Designing a minibinder against a NIPSNAP domain-containing protein

An arginine on one of the target's helices meets the starting binder in several ways at once: it pairs with an aspartate, lies against a phenylalanine and hydrogen-bonds to the backbone. The target is a NIPSNAP domain-containing protein, possibly just one domain of it, and the binder is a helical protein of 72 residues.

Target sequence: MSAVFYEIRHYQARPGGRDAWVRYMEDVVLPFQAAGGMSVIASFIDEENPDGYVWIRRFEDEAQREELYAAIYESDRWRNEIRPAVMELLIPEATVVTRVVPTALSALR

Starting binder sequence: SSERARRIQELVTATDNAKGEAEYKERLAALFKYADQNFEFFEQFVKGLKAAGATDPKAQILISVYETLKNP

Co-folded model of the target and the binder:
């Protein structure tokens, strides 16, 4: 049975550019994702890696994830404005996405 | 174009053939850069691989790069 899962997304900003990335993330990306229906759980900077950023999203199931991905990432604004701006701020080859499910005592369900 | 398709194949082959983590990361970064600079072409290239049912290691690398560039 398909159930709730989370994506933990680890990004690396270009050297010295994390503040600019966080500003763009909060001003543009997070509002856009939320308006598209994405459940954004958390947004963090990494205290040990000065270029590291982490954020977490929650999905009810895979069908919902696919619907949200299509609506957000196929949109004209994402393709023509946001994606190019993100690529100027992040090192995409350093991105790691971990898909996880909660355990019995997890506070996030 | 046949030139951009040839470049993509050269870059993914170099990545697949890398010896060691440092060489792999360097070649993968070059592939990401080219794919991003030519994103619309690269997208159609990968959609063609998916439609053909390609599952070889180089196809897997290209699909992964595309998914990262499309929905970072």
């Amino acid at each position: 049975m398909s159930a709730v899962f989370y994506e933990i997304r680890h990004y690396q900003a270009r050297p010295g550019g994390r503040d600019a990335w966080v500003r763009y993330m909060e001003d543009v990306v997070l509002p856009f994702q939320a308006a598209g229906g994405m459940s954004v759980i958390a947004s963090f900077i990494d205290e040990e890696n000065p270029d590291g950023y982490v954020w977490i999203r929650r999905f009810e199931d895979e069908a919902q994830r696919e619907e949200l991905y299509a609506a957000i990432y196929e949109s004209d604004r994402w393709r023509n404005e946001i994606r190019p701006a993100v690529m100027e701020l992040l090192i995409p080859e350093a991105t790691v996405v971990t898909r996880v499910v909660p355990t019995a005592l997890s506070a996030l369900r | 174009s046949s030139e951009r398709a040839r470049r993509i194949q050269e870059l993914v082959t170099a990545t697949d053939n890398a010896k060691g983590e440092a060489e792999y990361k360097e070649r993968l970064a070059a592939l990401f850069k080219y794919a991003d600079q030519n994103f619309e072409f690269f997208e159609q290239f990968v959609k063609g691989l998916k439609a053909a049912g390609a599952t070889d290691p180089k196809a897997q690398i290209l699909i992964s790069v595309y998914e990262t560039l499309k929905n970072p």

That arginine is the target's Arg83, and the site around it is mostly helical, with contributions from Arg9 and Tyr11 on a strand. Each round makes one change to the best design so far and is compared with that design. Every structure here, and every gain, loss or tie, is estimated by computation rather than measured.

Q: The binder's Pro57, in its fourth helix, has no steady contact with the target. What does Pro57Ser do?

A: Predicted affinity stays about level, and the change is not kept. Serine makes no steady contact either, although the binder's Lys70 now rests against the target's Tyr73. Position 57 probably lies too far from the interface to matter much.

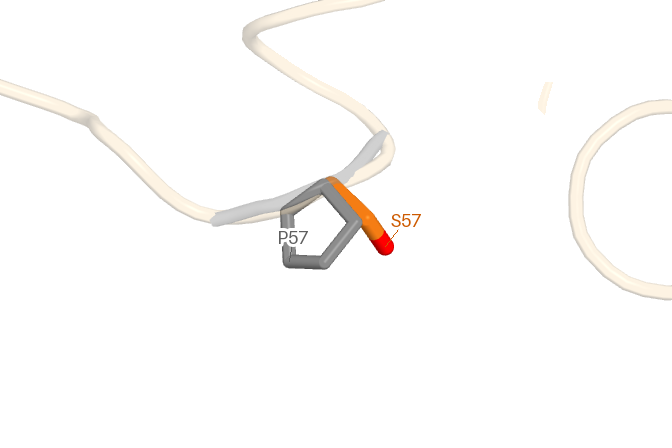
Pro57Ser, with no target residue near enough to draw; close-ups show the old side chain in gray, the new one in orange and target residues in blue. Dashes in these pictures mark polar contacts in a single prediction; the discussion ignores those that don't recur across predictions.

Q: Glu43, in the binder's third helix, forms a salt bridge with the target's Arg79. What happens when Glu43Arg reverses its charge?

A: The modelled interaction gets much weaker. The new arginine pairs with the target's Glu74, but it also brings a positive charge close to Arg79. The binder's Glu40 takes over the bridge to Arg79, and its Lys70 meets the target's Tyr73. These gains seem unable to replace an acid at position 43, so Glu43 stays.

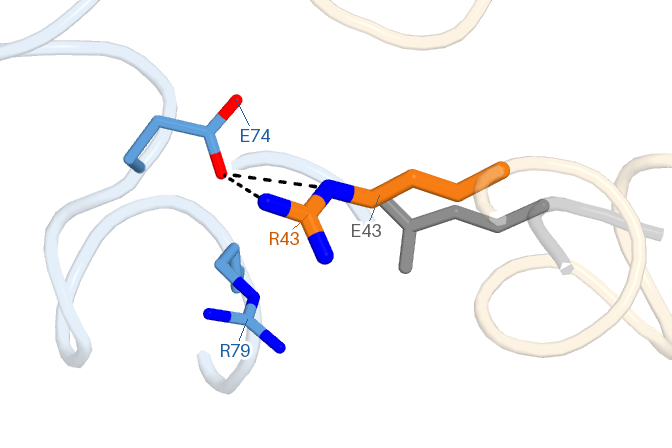
Glu43Arg, with the target's Glu74 and Arg79.

Q: Glu43Leu replaces the same partner of the target's Arg79 with an uncharged, oily side chain. How does it fare?

A: It comes out far behind in the prediction and is dropped. Leucine finds no steady contact. The binder's Glu40 again bridges to Arg79, while its Leu69 loses touch with the target's Pro92. Since leucine brings no repelling charge, the missing Glu43 salt bridge is the likelier common cause.

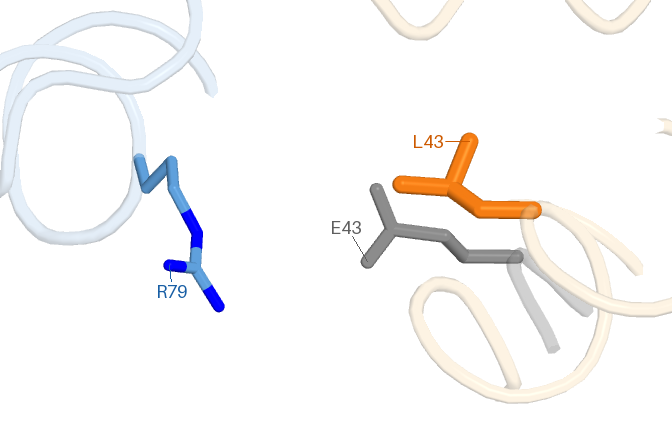
Glu43Leu, with the target's Arg79.

Q: And if Glu43Val puts a shorter, branched side chain where the bridge to the target's Arg79 begins?

A: The design is far less likely to bind, by the model, and Glu43 remains. No reliable placement on the target emerges, so there are no contacts to read. Valine cannot pair with arginine and suits helices less well than glutamate, and both may contribute.

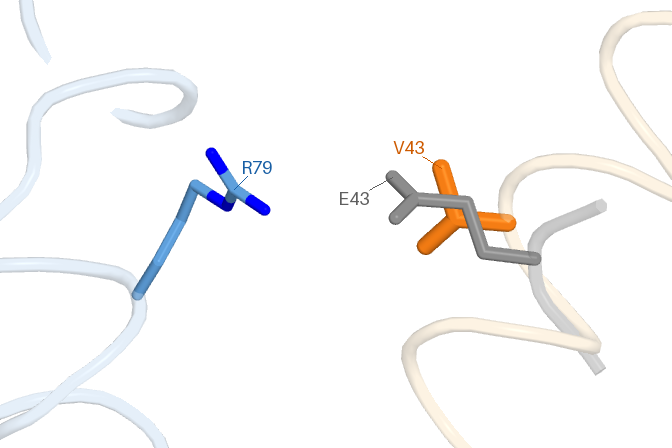
Glu43Val, with the target's Arg79.

Q: Lys33 sits in the binder's second helix without any lasting target contact. Does the charge reversal Lys33Asp make a difference?

A: The modelled interface is essentially unchanged, and lysine is retained. Aspartate also stays clear of the target, which suggests that charge matters little at a position with no partner.

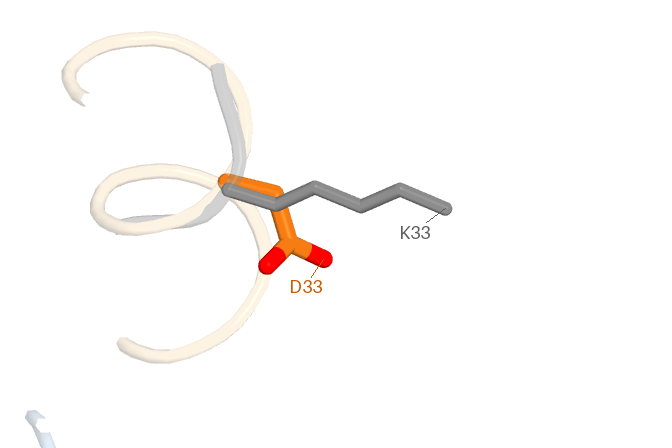
Lys33Asp, with no target residue near enough to draw.

Q: Leu28, also in the binder's second helix, leans against the target's Glu93. What follows from Leu28Tyr?

A: Predicted affinity falls sharply, and the change is discarded. The model cannot settle on a bound arrangement, so contacts offer no explanation. One possibility is that the large ring crowds either the target or the binder's own helices.

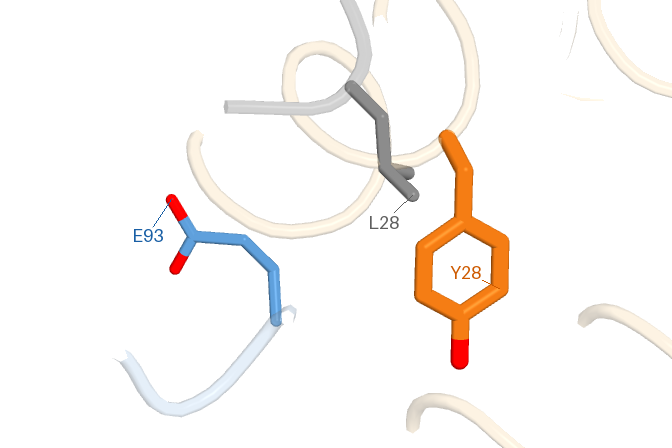
Leu28Tyr, with the target's Glu93.

Q: The binder's Ala29 touches the same target Glu93. What comes of adding a hydroxyl group through Ala29Ser?

A: The two designs are roughly tied in the prediction, so alanine stays. Serine does form a hydrogen bond to Glu93. That bond may only repay the cost of taking water away from both groups.

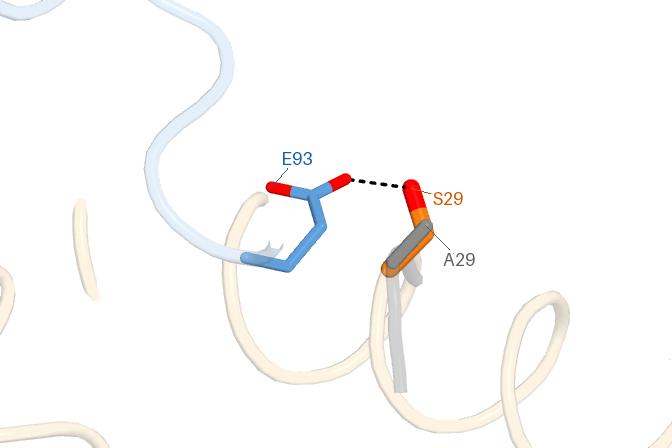
Ala29Ser, with the target's Glu93.

Q: Asp36, in the binder's second helix, makes a salt bridge with the target's Arg83 and lies against its Met87. What is the effect of Asp36Asn, which keeps the shape and removes the charge?

A: The modelled interaction gets stronger, and this becomes the best design so far. Asparagine hydrogen-bonds to Arg83 and still touches Met87, while the backbone of the binder's Pro72 gains a hydrogen bond to the target's Tyr73. A neutral amide is plausibly easier to bury beside oily methionine than a charged acid, yet it can still engage the arginine.

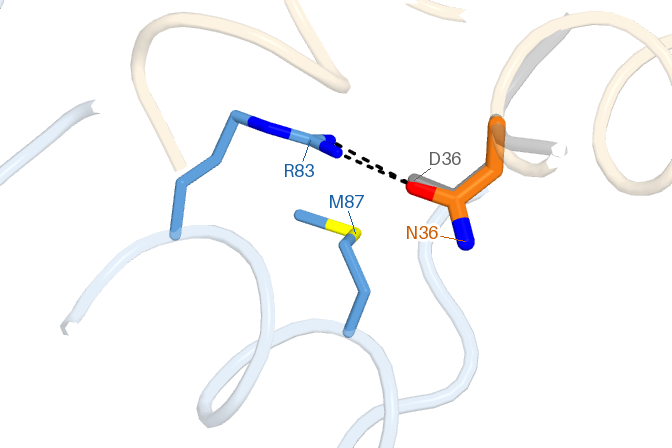
Asp36Asn, with the target's Arg83 and Met87.

Q: With Asn36 in place, what does Leu28Val do to the binder side chain that rests on the target's Glu93?

A: Predicted affinity hardly moves, and Leu28 is kept. The shorter valine only grazes Glu93, so this contact appears to contribute little. Set beside tyrosine, the result suggests that position 28 tolerates trimming better than added bulk.

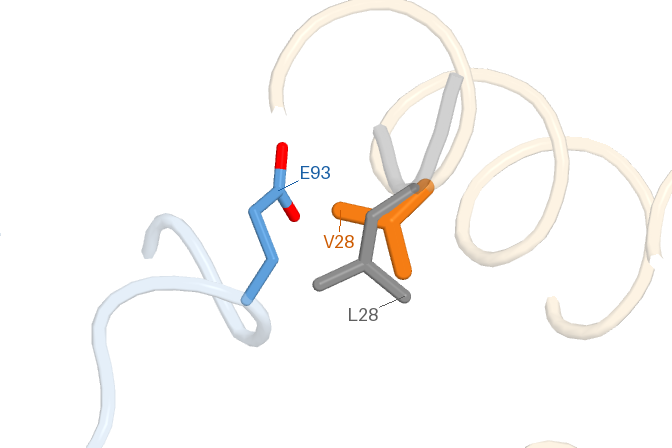
Leu28Val, with the target's Glu93.

Q: The ring of Phe32, in the binder's second helix, covers the target's Pro92 and Glu93. How does Phe32His compare?

A: The modelled interface deteriorates, so the change is not adopted. Histidine touches the same residues, and the binder's Glu43 now sits near the like charge of the target's Glu74. A smaller, more polar ring is probably a poorer match for the nonpolar face of proline.

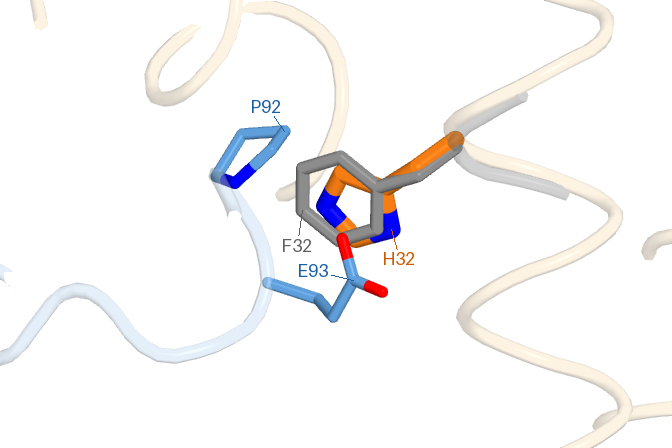
Phe32His, with the target's Pro92 and Glu93.

Q: The binder's Asn36 hydrogen-bonds to the target's Arg83 and contacts its Met87. Where does Asn36Tyr lead?

A: To a design far less likely to bind, by the model, and Asn36 stays. Tyrosine keeps the Met87 contact but loses the bond to Arg83. The backbone hydrogen bonds from the binder's Leu69 to Arg83 and from its Pro72 to the target's Tyr73 also vanish. The bulky ring may be disturbing how the binder's far end sits on the target.

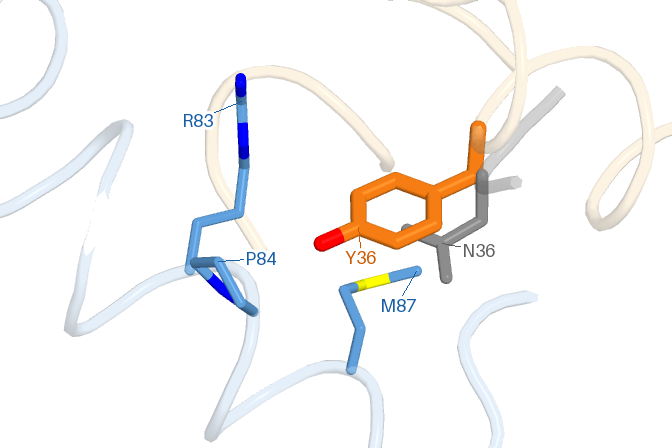
Asn36Tyr, with the target's Arg83, Pro84 and Met87.

Q: Pro72 ends the binder chain. Its backbone hydrogen-bonds to the target's Arg9, Tyr11 and Tyr73, and it nestles against Trp78, Val86 and Met87. What does Pro72Ala bring?

A: It comes out ahead in the prediction and is carried forward with Asn36. Of those contacts, alanine keeps only the backbone bond to Tyr73 and the touch on Trp78, so the contacts do not explain the gain. Perhaps losing proline's rigid ring lets the chain end settle with less strain.

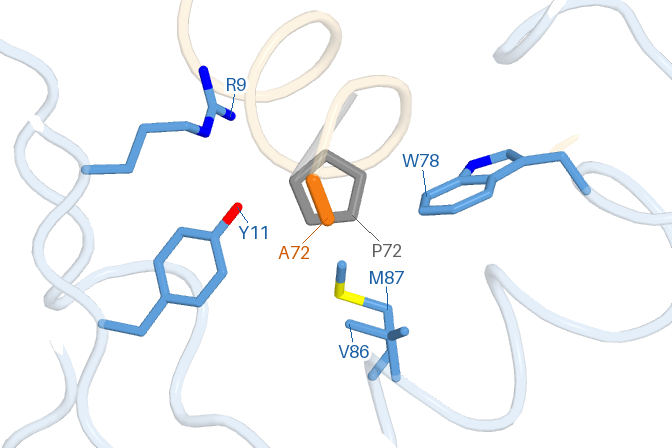
Pro72Ala, with the target's Arg9, Tyr11, Trp78, Val86 and Met87.

Q: Lys70, in the binder's fourth helix, lies along the target's Tyr73, forms a salt bridge with Glu74 and bonds through its backbone to Trp78. What about Lys70His?

A: The modelled interaction is about as strong as before, and lysine is retained. Histidine gives up the salt bridge, keeps the Tyr73 and Trp78 contacts, and adds a hydrogen bond to the backbone of Tyr73. One polar interaction seems to stand in for another.

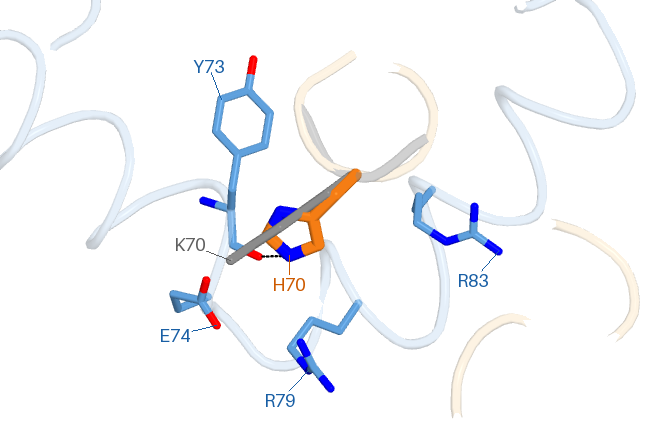
Lys70His, with the target's Tyr73, Glu74, Arg79 and Arg83.

Q: Asn36Phe swaps the binder's amide, which meets the target's Arg83 and Met87, for a ring with no hydroxyl. What is the result?

A: Predicted affinity falls steeply, and the change is set aside. Phenylalanine touches Met87, but Arg83 loses its hydrogen bonds to both position 36 and the backbone of the binder's Leu69. Tyrosine does the same, suggesting that this spot needs a compact polar group.

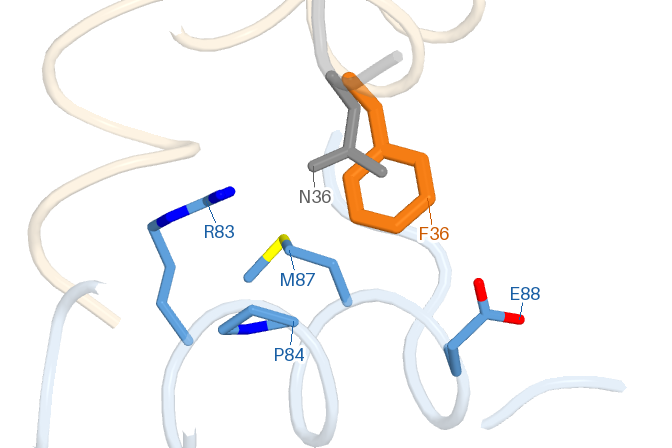
Asn36Phe, with the target's Arg83, Pro84, Met87 and Glu88.

Q: The binder's Leu69, in the fourth helix, fits against the target's Met87 and Pro92 while its backbone bonds to Arg83. How does Leu69Tyr turn out?

A: It finishes far behind in the prediction, and leucine stays. No dependable model of the complex results, so any reason is a guess, but a long ring with a polar tip may not fit this nonpolar spot.

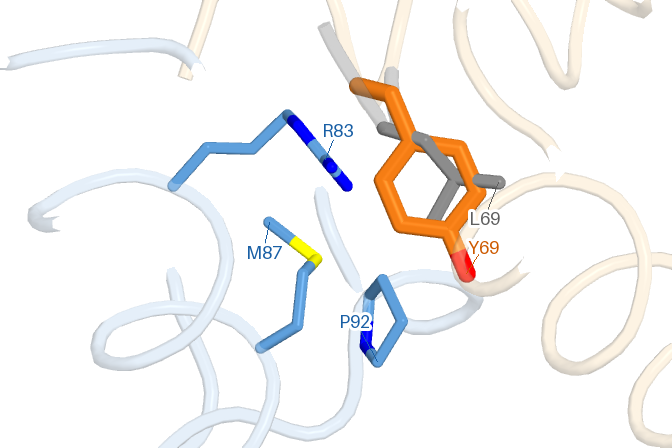
Leu69Tyr, with the target's Arg83, Met87 and Pro92.

Q: Phe32Leu trades the binder's ring over the target's Pro92 and Glu93 for a branched hydrocarbon. What happens?

A: The modelled interface deteriorates greatly, and Phe32 is kept. Leucine touches the same residues, so the contacts alone do not account for the loss. Histidine's milder setback hints that a flat ring matters here, as aromatic rings often stack well on proline.

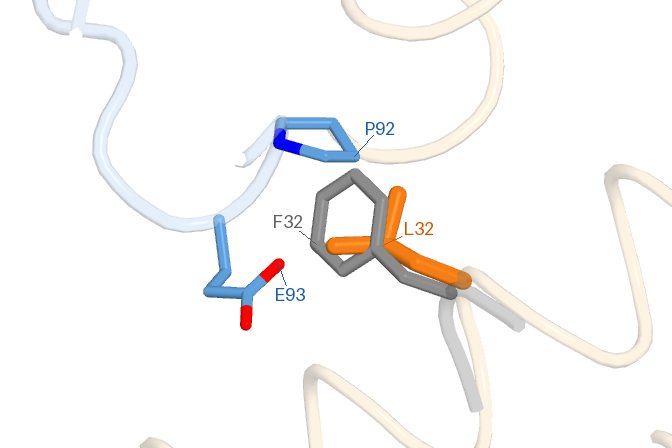
Phe32Leu, with the target's Pro92 and Glu93.

Q: Lys70Phe places a nonpolar ring where the binder's lysine meets the target's Tyr73, Glu74 and Trp78. How does the design respond?

A: The modelled interaction gets weaker, and the change is not taken up. Phenylalanine lies against the target's Tyr73, Glu74 and Arg79 and keeps the backbone bond to Trp78, while the backbone of the binder's Ala72 gains a bond to the target's Gln33. Unlike histidine, it offers no side-chain hydrogen bond in place of the salt bridge, which may explain the difference.

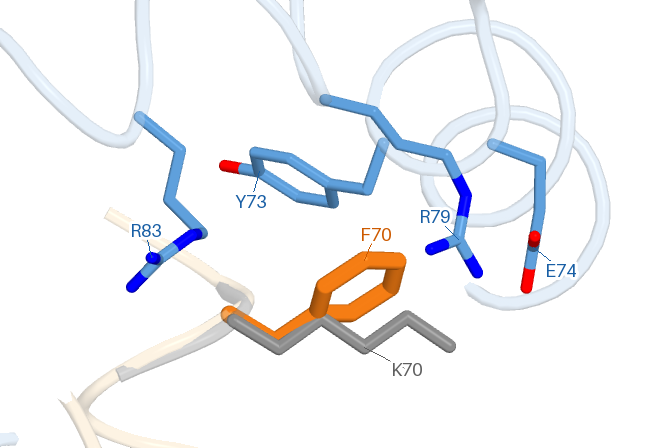
Lys70Phe, with the target's Tyr73, Glu74, Arg79 and Arg83.

The best design overall carries Asp36Asn and Pro72Ala. It comes out far ahead of the starting binder in the prediction, and its interface is modelled with confidence.

Final binder sequence: SSERARRIQELVTATDNAKGEAEYKERLAALFKYANQNFEFFEQFVKGLKAAGATDPKAQILISVYETLKNA

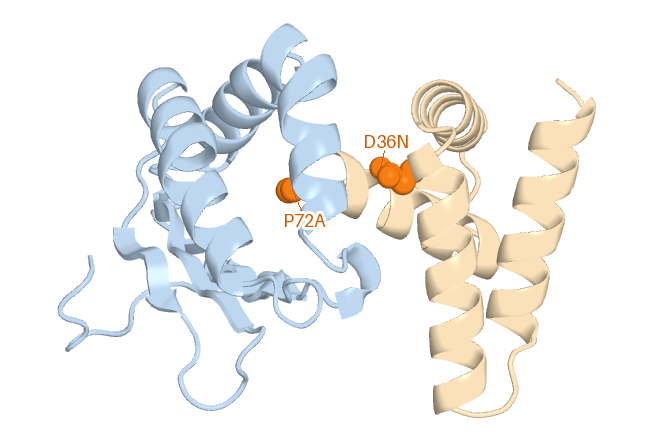
The final complex, with the target in pale blue, the binder in pale orange and the side chains that differ from the start as orange spheres.

The predictions favor a binder that treats the target's arginines differently. Opposite Arg79, they favor glutamate at binder position 43 over a positive or oily side chain. Beside Arg83 and Met87, they favor a compact polar group at position 36, with neutral asparagine ahead of aspartate and aromatic rings far behind.

Around the target's Pro92, the modelled interface does best with phenylalanine at binder position 32 and leucine at 69, though tyrosine is the only alternative tried at 69. Near the target's Tyr73 and Glu74, position 70 prefers a side chain capable of polar interactions, such as lysine or histidine. At the chain end, by the target's Trp78, alanine is favored over proline at position 72.

Binder positions 29, 33 and 57 accept the changes tried with little predicted effect, and position 28 accepts valine. The predictions argue against bulky rings at 28, 36 and 69, against losing the acid at 43 or the ring at 32, and against assuming that more contacts make a better design.